A glutamate on a helix, held by a short stretch of the binder's CDR2 loop, is the landmark of this site. It belongs to an ArsR/SmtB family transcription factor from Devosiaceae, the target, and the binder is a nanobody (VHH). All structures here are computed, and every outcome rests on the predicted quality of the interface, with no experiment behind it.

Target sequence: MTTPSESKGDSNEQSLNDFAILFAALSDPVRLEIIARLAQEGELTVGDLSEPFAITAPAISRHLKVLETVGLIERRVDRQWRICSLHRAPLMKACTFMDKIARDTP

Starting nanobody: EVQLVESGGGLVQPGGSLRLSCAASGYTVSSDWVGWYRQAPGKGREFVAAILLTGYTTYADSVKGRFTISRDNSKNTVYLQMNSLRAEDTAVYYCAAPVRGSPGKKYWGQGTQVTVSS

In silico complex, binder last:
């Protein structure tokens, strides 16, 4: 019997768990808007991202941390500006997975 | 050239309603967020409501349940329905939209006055 640790490199279980975590991060309308805007603009400041929301700076920071933790965004400091940019690779992997599910037949 | 033109302001009694319009030209209202801000005398501009790129709407706590933002793409116009108006809603209301490729910069309209008074 193979232990769970032997499946961790390339197993479908690891990829499904990673997708579940990613989809949980995307299951919020604020975070979807952030991703959509970054996809369109490339980079935005944290100030830019918080402008269309009626939420506090700590609340926006929590949304950004969720996205950063799953690898969807990167944050950096450029002088006084906090800048966010989108990492597209995890989205592309999720799209490939969802496309396969949608098109596969039994 | 982008222009945002607000209209629909006026004088109204407490408890009354007004509908503001923001007609855009040179900016497609469904291509990114459009927001309403207001500025009372002697105060800075404060966020009121926005309709976002994805169609999600968000509101300042002070107006939730009373104001509704909506978008009509065929007329390239954003509306703010203001119900149950109060004296503290008195302000100049501005429409705003982001400048593409210029983070932090916004297009602003000229504003429309809303006065709530008995």

Residues are numbered sequentially along each chain, not by an antibody scheme. The target's glutamate, Glu33, hydrogen bonds to the binder's Thr54 and to the backbone of its Leu53, whose side chain lies against target Ala36 and Arg37. Binder Trp33, Phe47, Leu52 and Thr58 cover a target loop made of Pro52, Phe53 and Ala54, while Lys106 in CDR3 forms a salt bridge with target Glu51.

The first variant, D32N/P103R, ranks better than the starting design. Binder Asp32 has a salt bridge with target Arg37 but sits near the like charges of Glu33 and Glu41. Neutral Asn32 hydrogen bonds to Arg37 and Glu41, which plausibly relieves that repulsion. In CDR3, Pro103 only grazes target Asp48, whereas Arg103 stretches across Thr45, Trp81 and Ile83. Binder Tyr37 and Thr58 also gain hydrogen bonds. The credit cannot be divided, and both substitutions pass into the current lead.

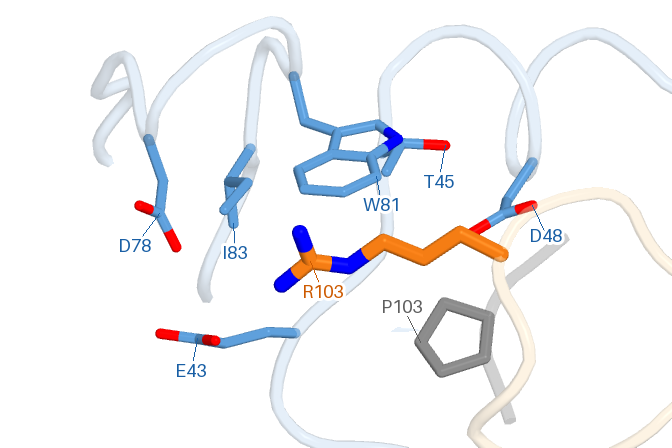
P103R is shown with the old side chain in gray, the new one in orange, and target residues including Thr45, Trp81 and Ile83 in blue. Here and below, any dashes link polar atoms that lie close in one sampled model; the text goes by what most predictions agree on, which may be fewer bonds.

L53G/T58E scores far below the current lead, and no reliable binding pose emerges. Glycine removes the side chain that covers target Ala36, Arg37 and Gln40, while glutamate brings a charge to where Thr58 meets the target's Phe53 and Pro52 backbone. Either substitution could be responsible.

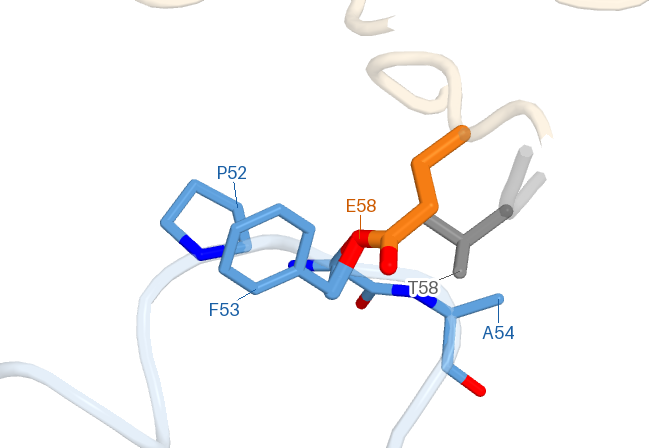
T58E is shown beside target Pro52, Phe53 and Ala54.

N32T/L53F is predicted to be deleterious. Binder Thr32 touches target Glu41 but lacks the hydrogen bonds of Asn32. The new phenylalanine covers the same helix residues as leucine, yet binder positions 53 and 54 lose their backbone hydrogen bonds to target Glu33. The ring may displace CDR2, though the two effects cannot be separated.

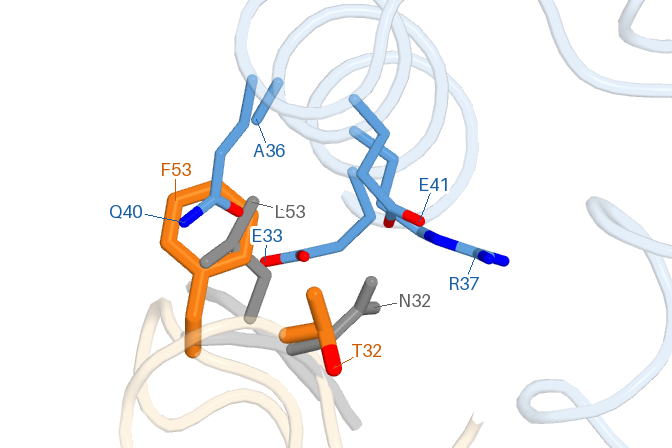
N32T/L53F is shown with target Glu33, Ala36, Arg37, Gln40 and Glu41.

Y56I, in CDR2, is predicted to be neutral and is not kept. Tyr56 rests against target Pro29, Val30 and Phe53, while isoleucine reaches only Pro29. Some CDR3 contacts shift too, but the result suggests that the ring contributes little.

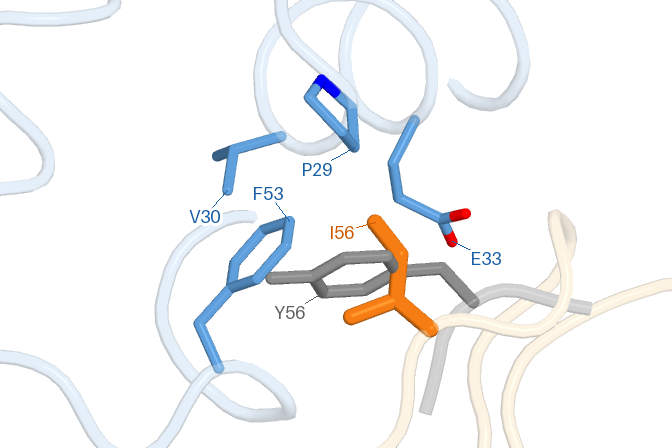
Y56I is shown near target Pro29, Val30, Glu33 and Phe53.

With L53R/T58V, the design ranks far worse and cannot be placed on the target with confidence. Arginine would bring a positive charge to where leucine meets target Arg37, and valine lacks the threonine hydroxyl that can bond to the target's Pro52 backbone. Both are plausible costs.

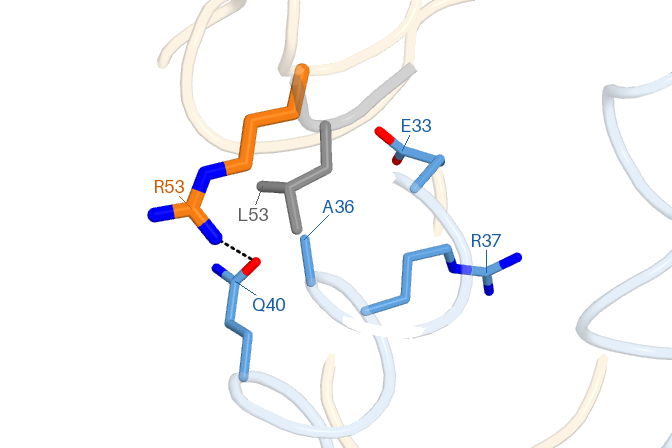
L53R is shown with target Glu33, Ala36, Arg37 and Gln40.

Y56D scores below the current lead. Aspartate gives up the tyrosine's packing and only brushes target Pro29. Since isoleucine sheds much of that packing without penalty, a likelier cause is the negative charge introduced near target Glu33.

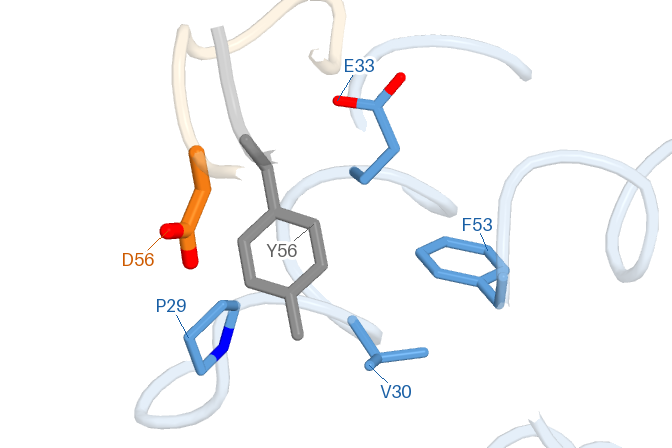
Y56D is shown near target Pro29, Val30, Glu33 and Phe53.

L53Y is predicted to be strongly deleterious, leaving no dependable pose. This substitution comes alone, so it shows that binder position 53 is sensitive in itself. The space that leucine fills against target Ala36, Arg37 and Gln40 probably cannot accept a long ring with a polar tip.

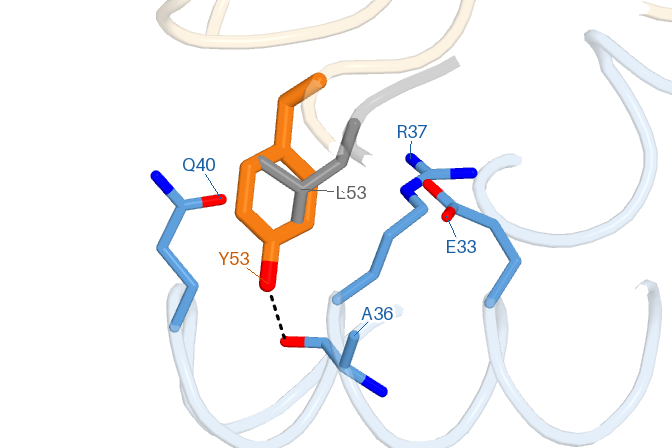
L53Y is shown with target Glu33, Ala36, Arg37 and Gln40.

Next door in CDR2, L52F ranks worse. Phenylalanine touches target Glu33, Pro52 and Phe53 just as leucine does, but hydrogen bonds from binder Asn32, Leu53 and Thr58 are lost. A new salt bridge from binder Arg100 to target Glu41 does not compensate. The extra bulk seems to push neighbouring polar groups out of alignment.

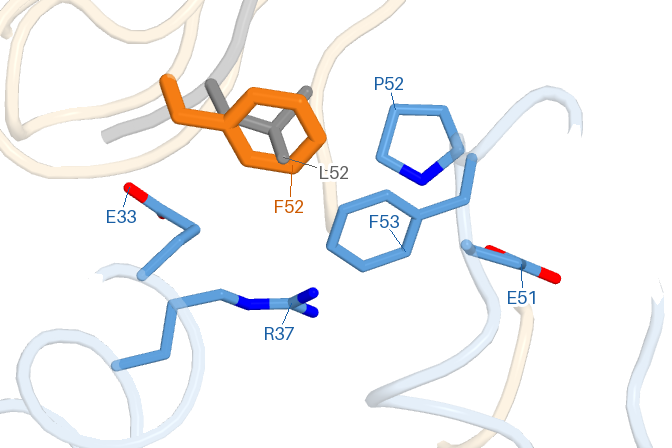
L52F is shown among target residues including Glu33, Pro52 and Phe53.

L53I scores level with the current lead, so leucine stays. Isoleucine preserves the backbone hydrogen bond to target Glu33 and the packing against Ala36 and Arg37, missing only Gln40. An aliphatic side chain of this size appears sufficient.

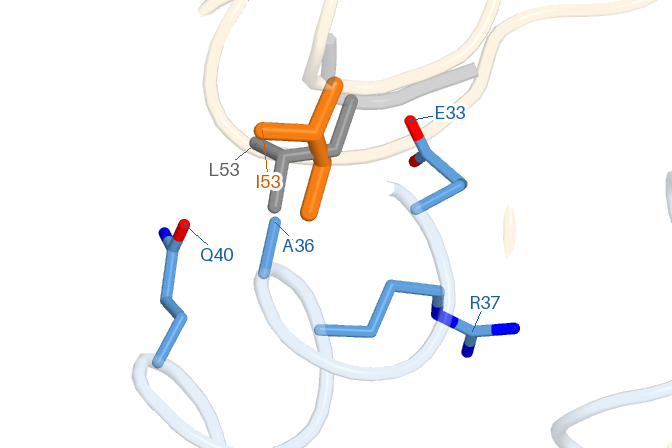
L53I is shown with target Glu33, Ala36, Arg37 and Gln40.

G104N is predicted to be beneficial and joins the current lead. Gly104 in CDR3 offers only a backbone hydrogen bond to target Asp48. Asparagine keeps it, adds hydrogen bonds to the target's Thr45 and Asp48 backbone, and settles against Gly47 and Trp81. An amide can both donate and accept hydrogen bonds, which likely suits this polar patch.

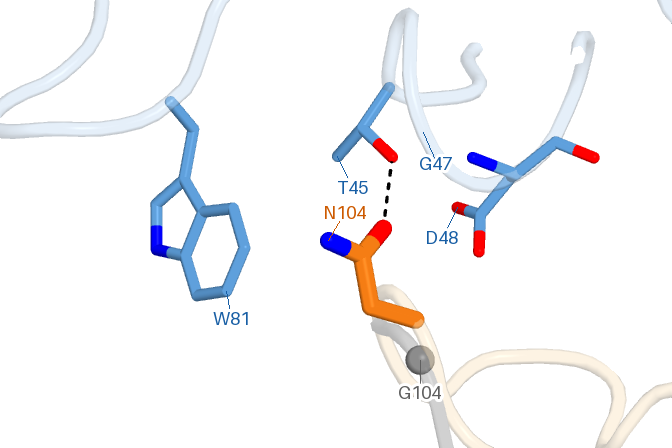
G104N is shown with target Thr45, Gly47, Asp48 and Trp81.

S102K leaves the ranking essentially unchanged and is not adopted. Serine and lysine alike make only glancing contact with target Asp48, so the added charge in CDR3 apparently finds no steady partner.

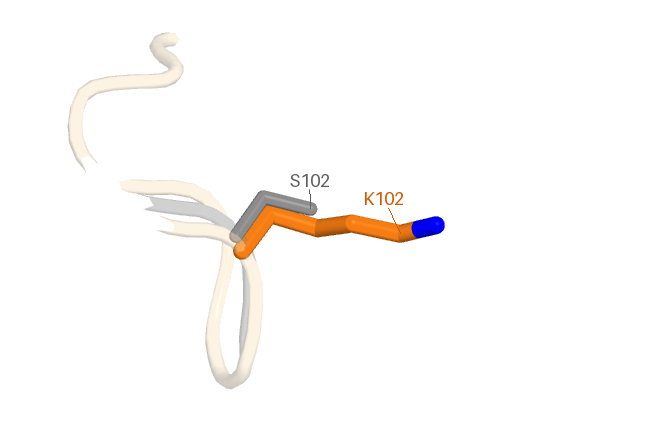
S102K is shown with no target residue near enough to draw.

L52P scores below the current lead. The binder's new proline still touches target Glu33 but no longer reaches the target's Pro52 and Phe53, and binder Asn104 loses its bond to the Asp48 backbone. Lost hydrophobic contact is a likely cause, and proline may also strain CDR2.

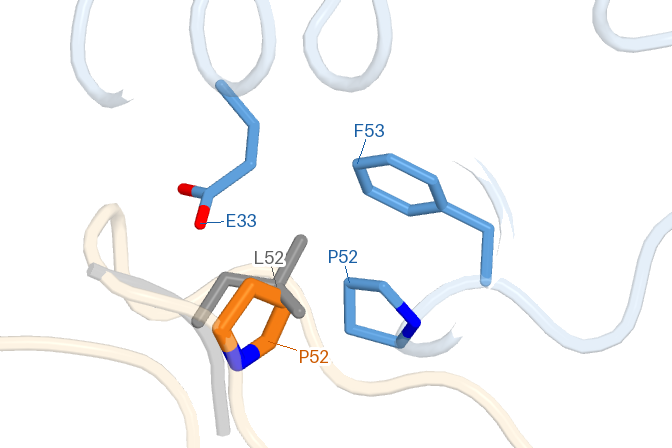
L52P is shown with target Glu33, Pro52 and Phe53.

The pair L52Q/L53F ranks far worse, with no trustworthy pose to inspect. Together the original leucines span the target's helix and its Pro52 loop. Making one polar and the other bulkier probably spoils that fit, although neither can be blamed alone.

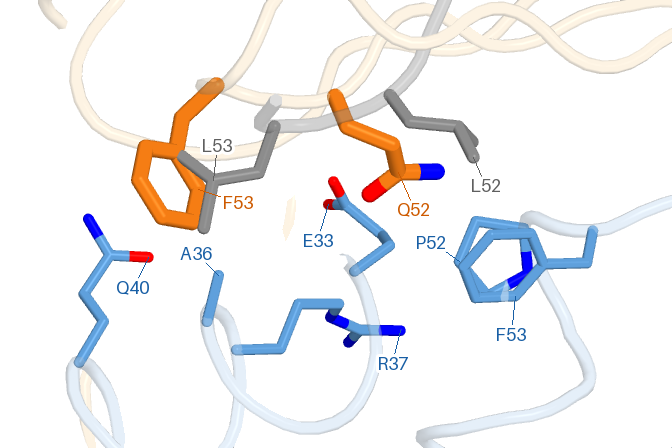
L52Q/L53F is shown with target residues including Glu33, Arg37, Pro52 and Phe53.

Y56G scores above the current lead and is carried forward. By now binder Tyr56 touches only target Pro29, and glycine makes no lasting contact at all. Elsewhere, binder Phe47 gains packing against target Phe53, and binder Arg103 against Ile83. The local contacts do not explain the gain, though a smaller, more flexible residue may let the rest of the nanobody settle.

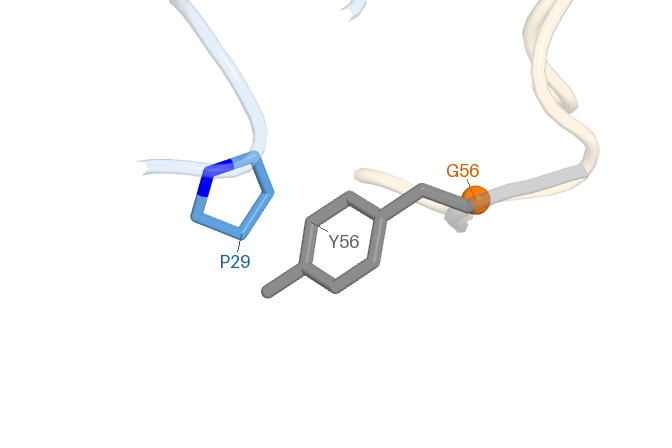
Y56G is shown near target Pro29.

R100N is predicted to be neutral, and arginine is retained. Binder Arg100 hydrogen bonds to the backbone of target Gln40, whereas asparagine just skims Glu41. That bond appears dispensable.

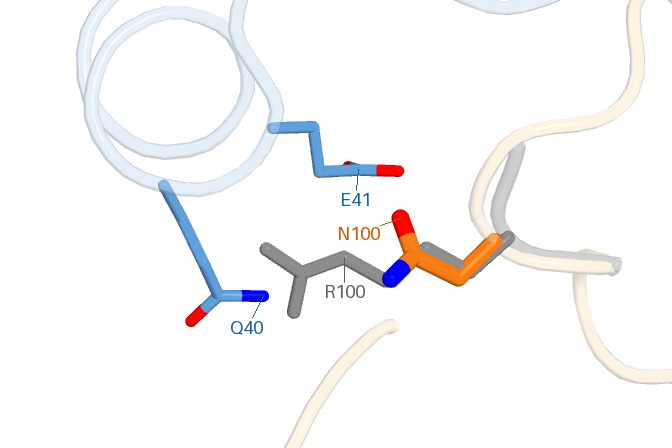
R100N is shown near target Gln40 and Glu41.

L53F/N104Y scores far below the current lead and yields no convincing pose. It puts a ring in place of leucine against the target helix and removes the amide that bonds to target Thr45. Because phenylalanine at binder position 53 also appears in earlier losing variants, the tyrosine's share is uncertain.

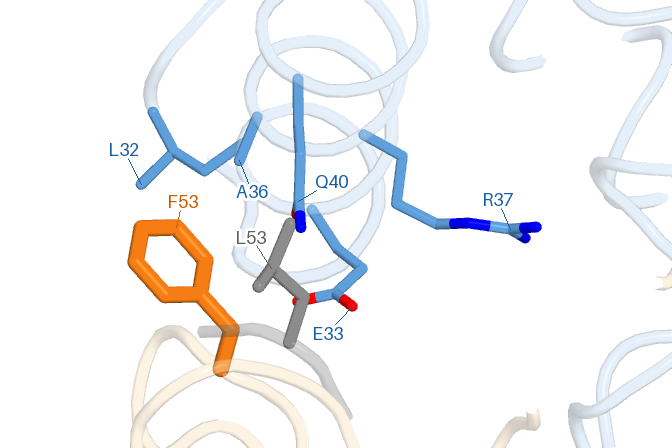
L53F is shown with target Leu32, Glu33, Ala36, Arg37 and Gln40.

R103Q is predicted to be strongly deleterious. In the current lead, Arg103 lies across target Thr45, Trp81 and Ile83 and forms a salt bridge with Asp78, despite the nearby positive charge of Arg76. Glutamine touches Thr45 and hydrogen bonds to Trp81 but loses the salt bridge and the broader packing. Binder Asn104 also lets go of Thr45 and Trp81, and binder Phe47 of target Phe53. Arginine's length and charge probably anchor this part of CDR3.

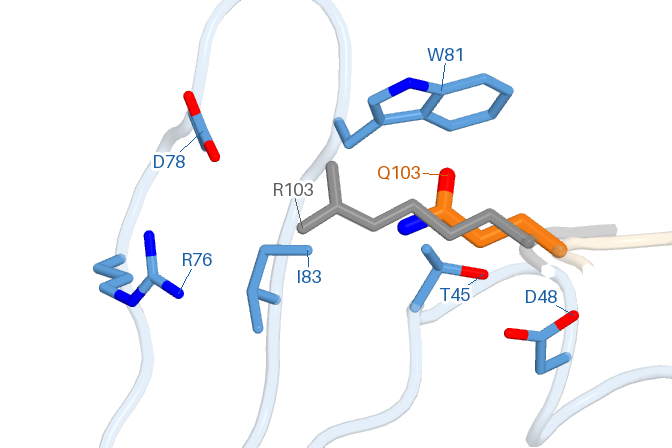
R103Q is shown with target residues including Thr45, Arg76, Asp78, Trp81 and Ile83.

The best design overall carries D32N/Y56G/P103R/G104N. It ranks far better than the starting nanobody, and its interface is predicted with confidence.

Final sequence: EVQLVESGGGLVQPGGSLRLSCAASGYTVSSNWVGWYRQAPGKGREFVAAILLTGGTTYADSVKGRFTISRDNSKNTVYLQMNSLRAEDTAVYYCAAPVRGSRNKKYWGQGTQVTVSS

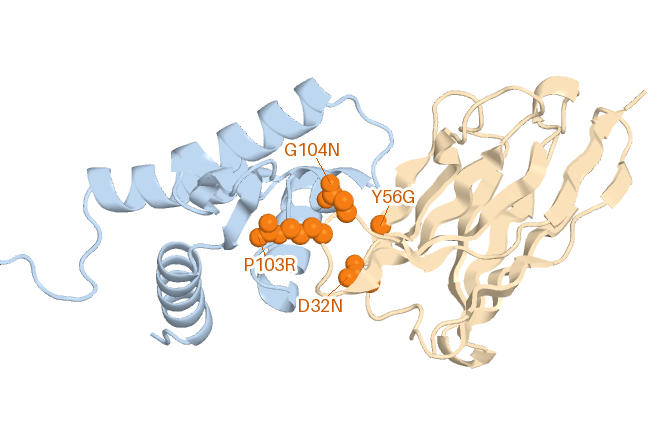
The final complex is shown with the target in pale blue, the binder in pale orange, and side chains that differ from the start as orange spheres.

Against this target, the predictions favor a CDR2 that keeps its hydrogen bonds to Glu33, supported by medium-sized aliphatic side chains: leucine at binder position 52 and leucine or isoleucine at 53, followed by Thr54. In CDR3 they favor arginine at 103, reaching over target Trp81 to Asp78, and asparagine at 104, bonding to target Thr45 and Asp48. A neutral amide at binder position 32 appears to suit the mixed charges of target Arg37 and Glu41, although it is never tested alone. Binder Trp33, Tyr37, Phe47, Thr58 and Lys106 complete the modelled interface along target Glu51 to Ala54.

At the margins, glycine ranks best of the residues tried at binder position 56, while 100 and 102 tolerate the substitutions made there. The predictions disfavor aromatic rings at binder positions 52 and 53, proline at 52, aspartate at 56, and trading the long, charged arginine at 103 for glutamine.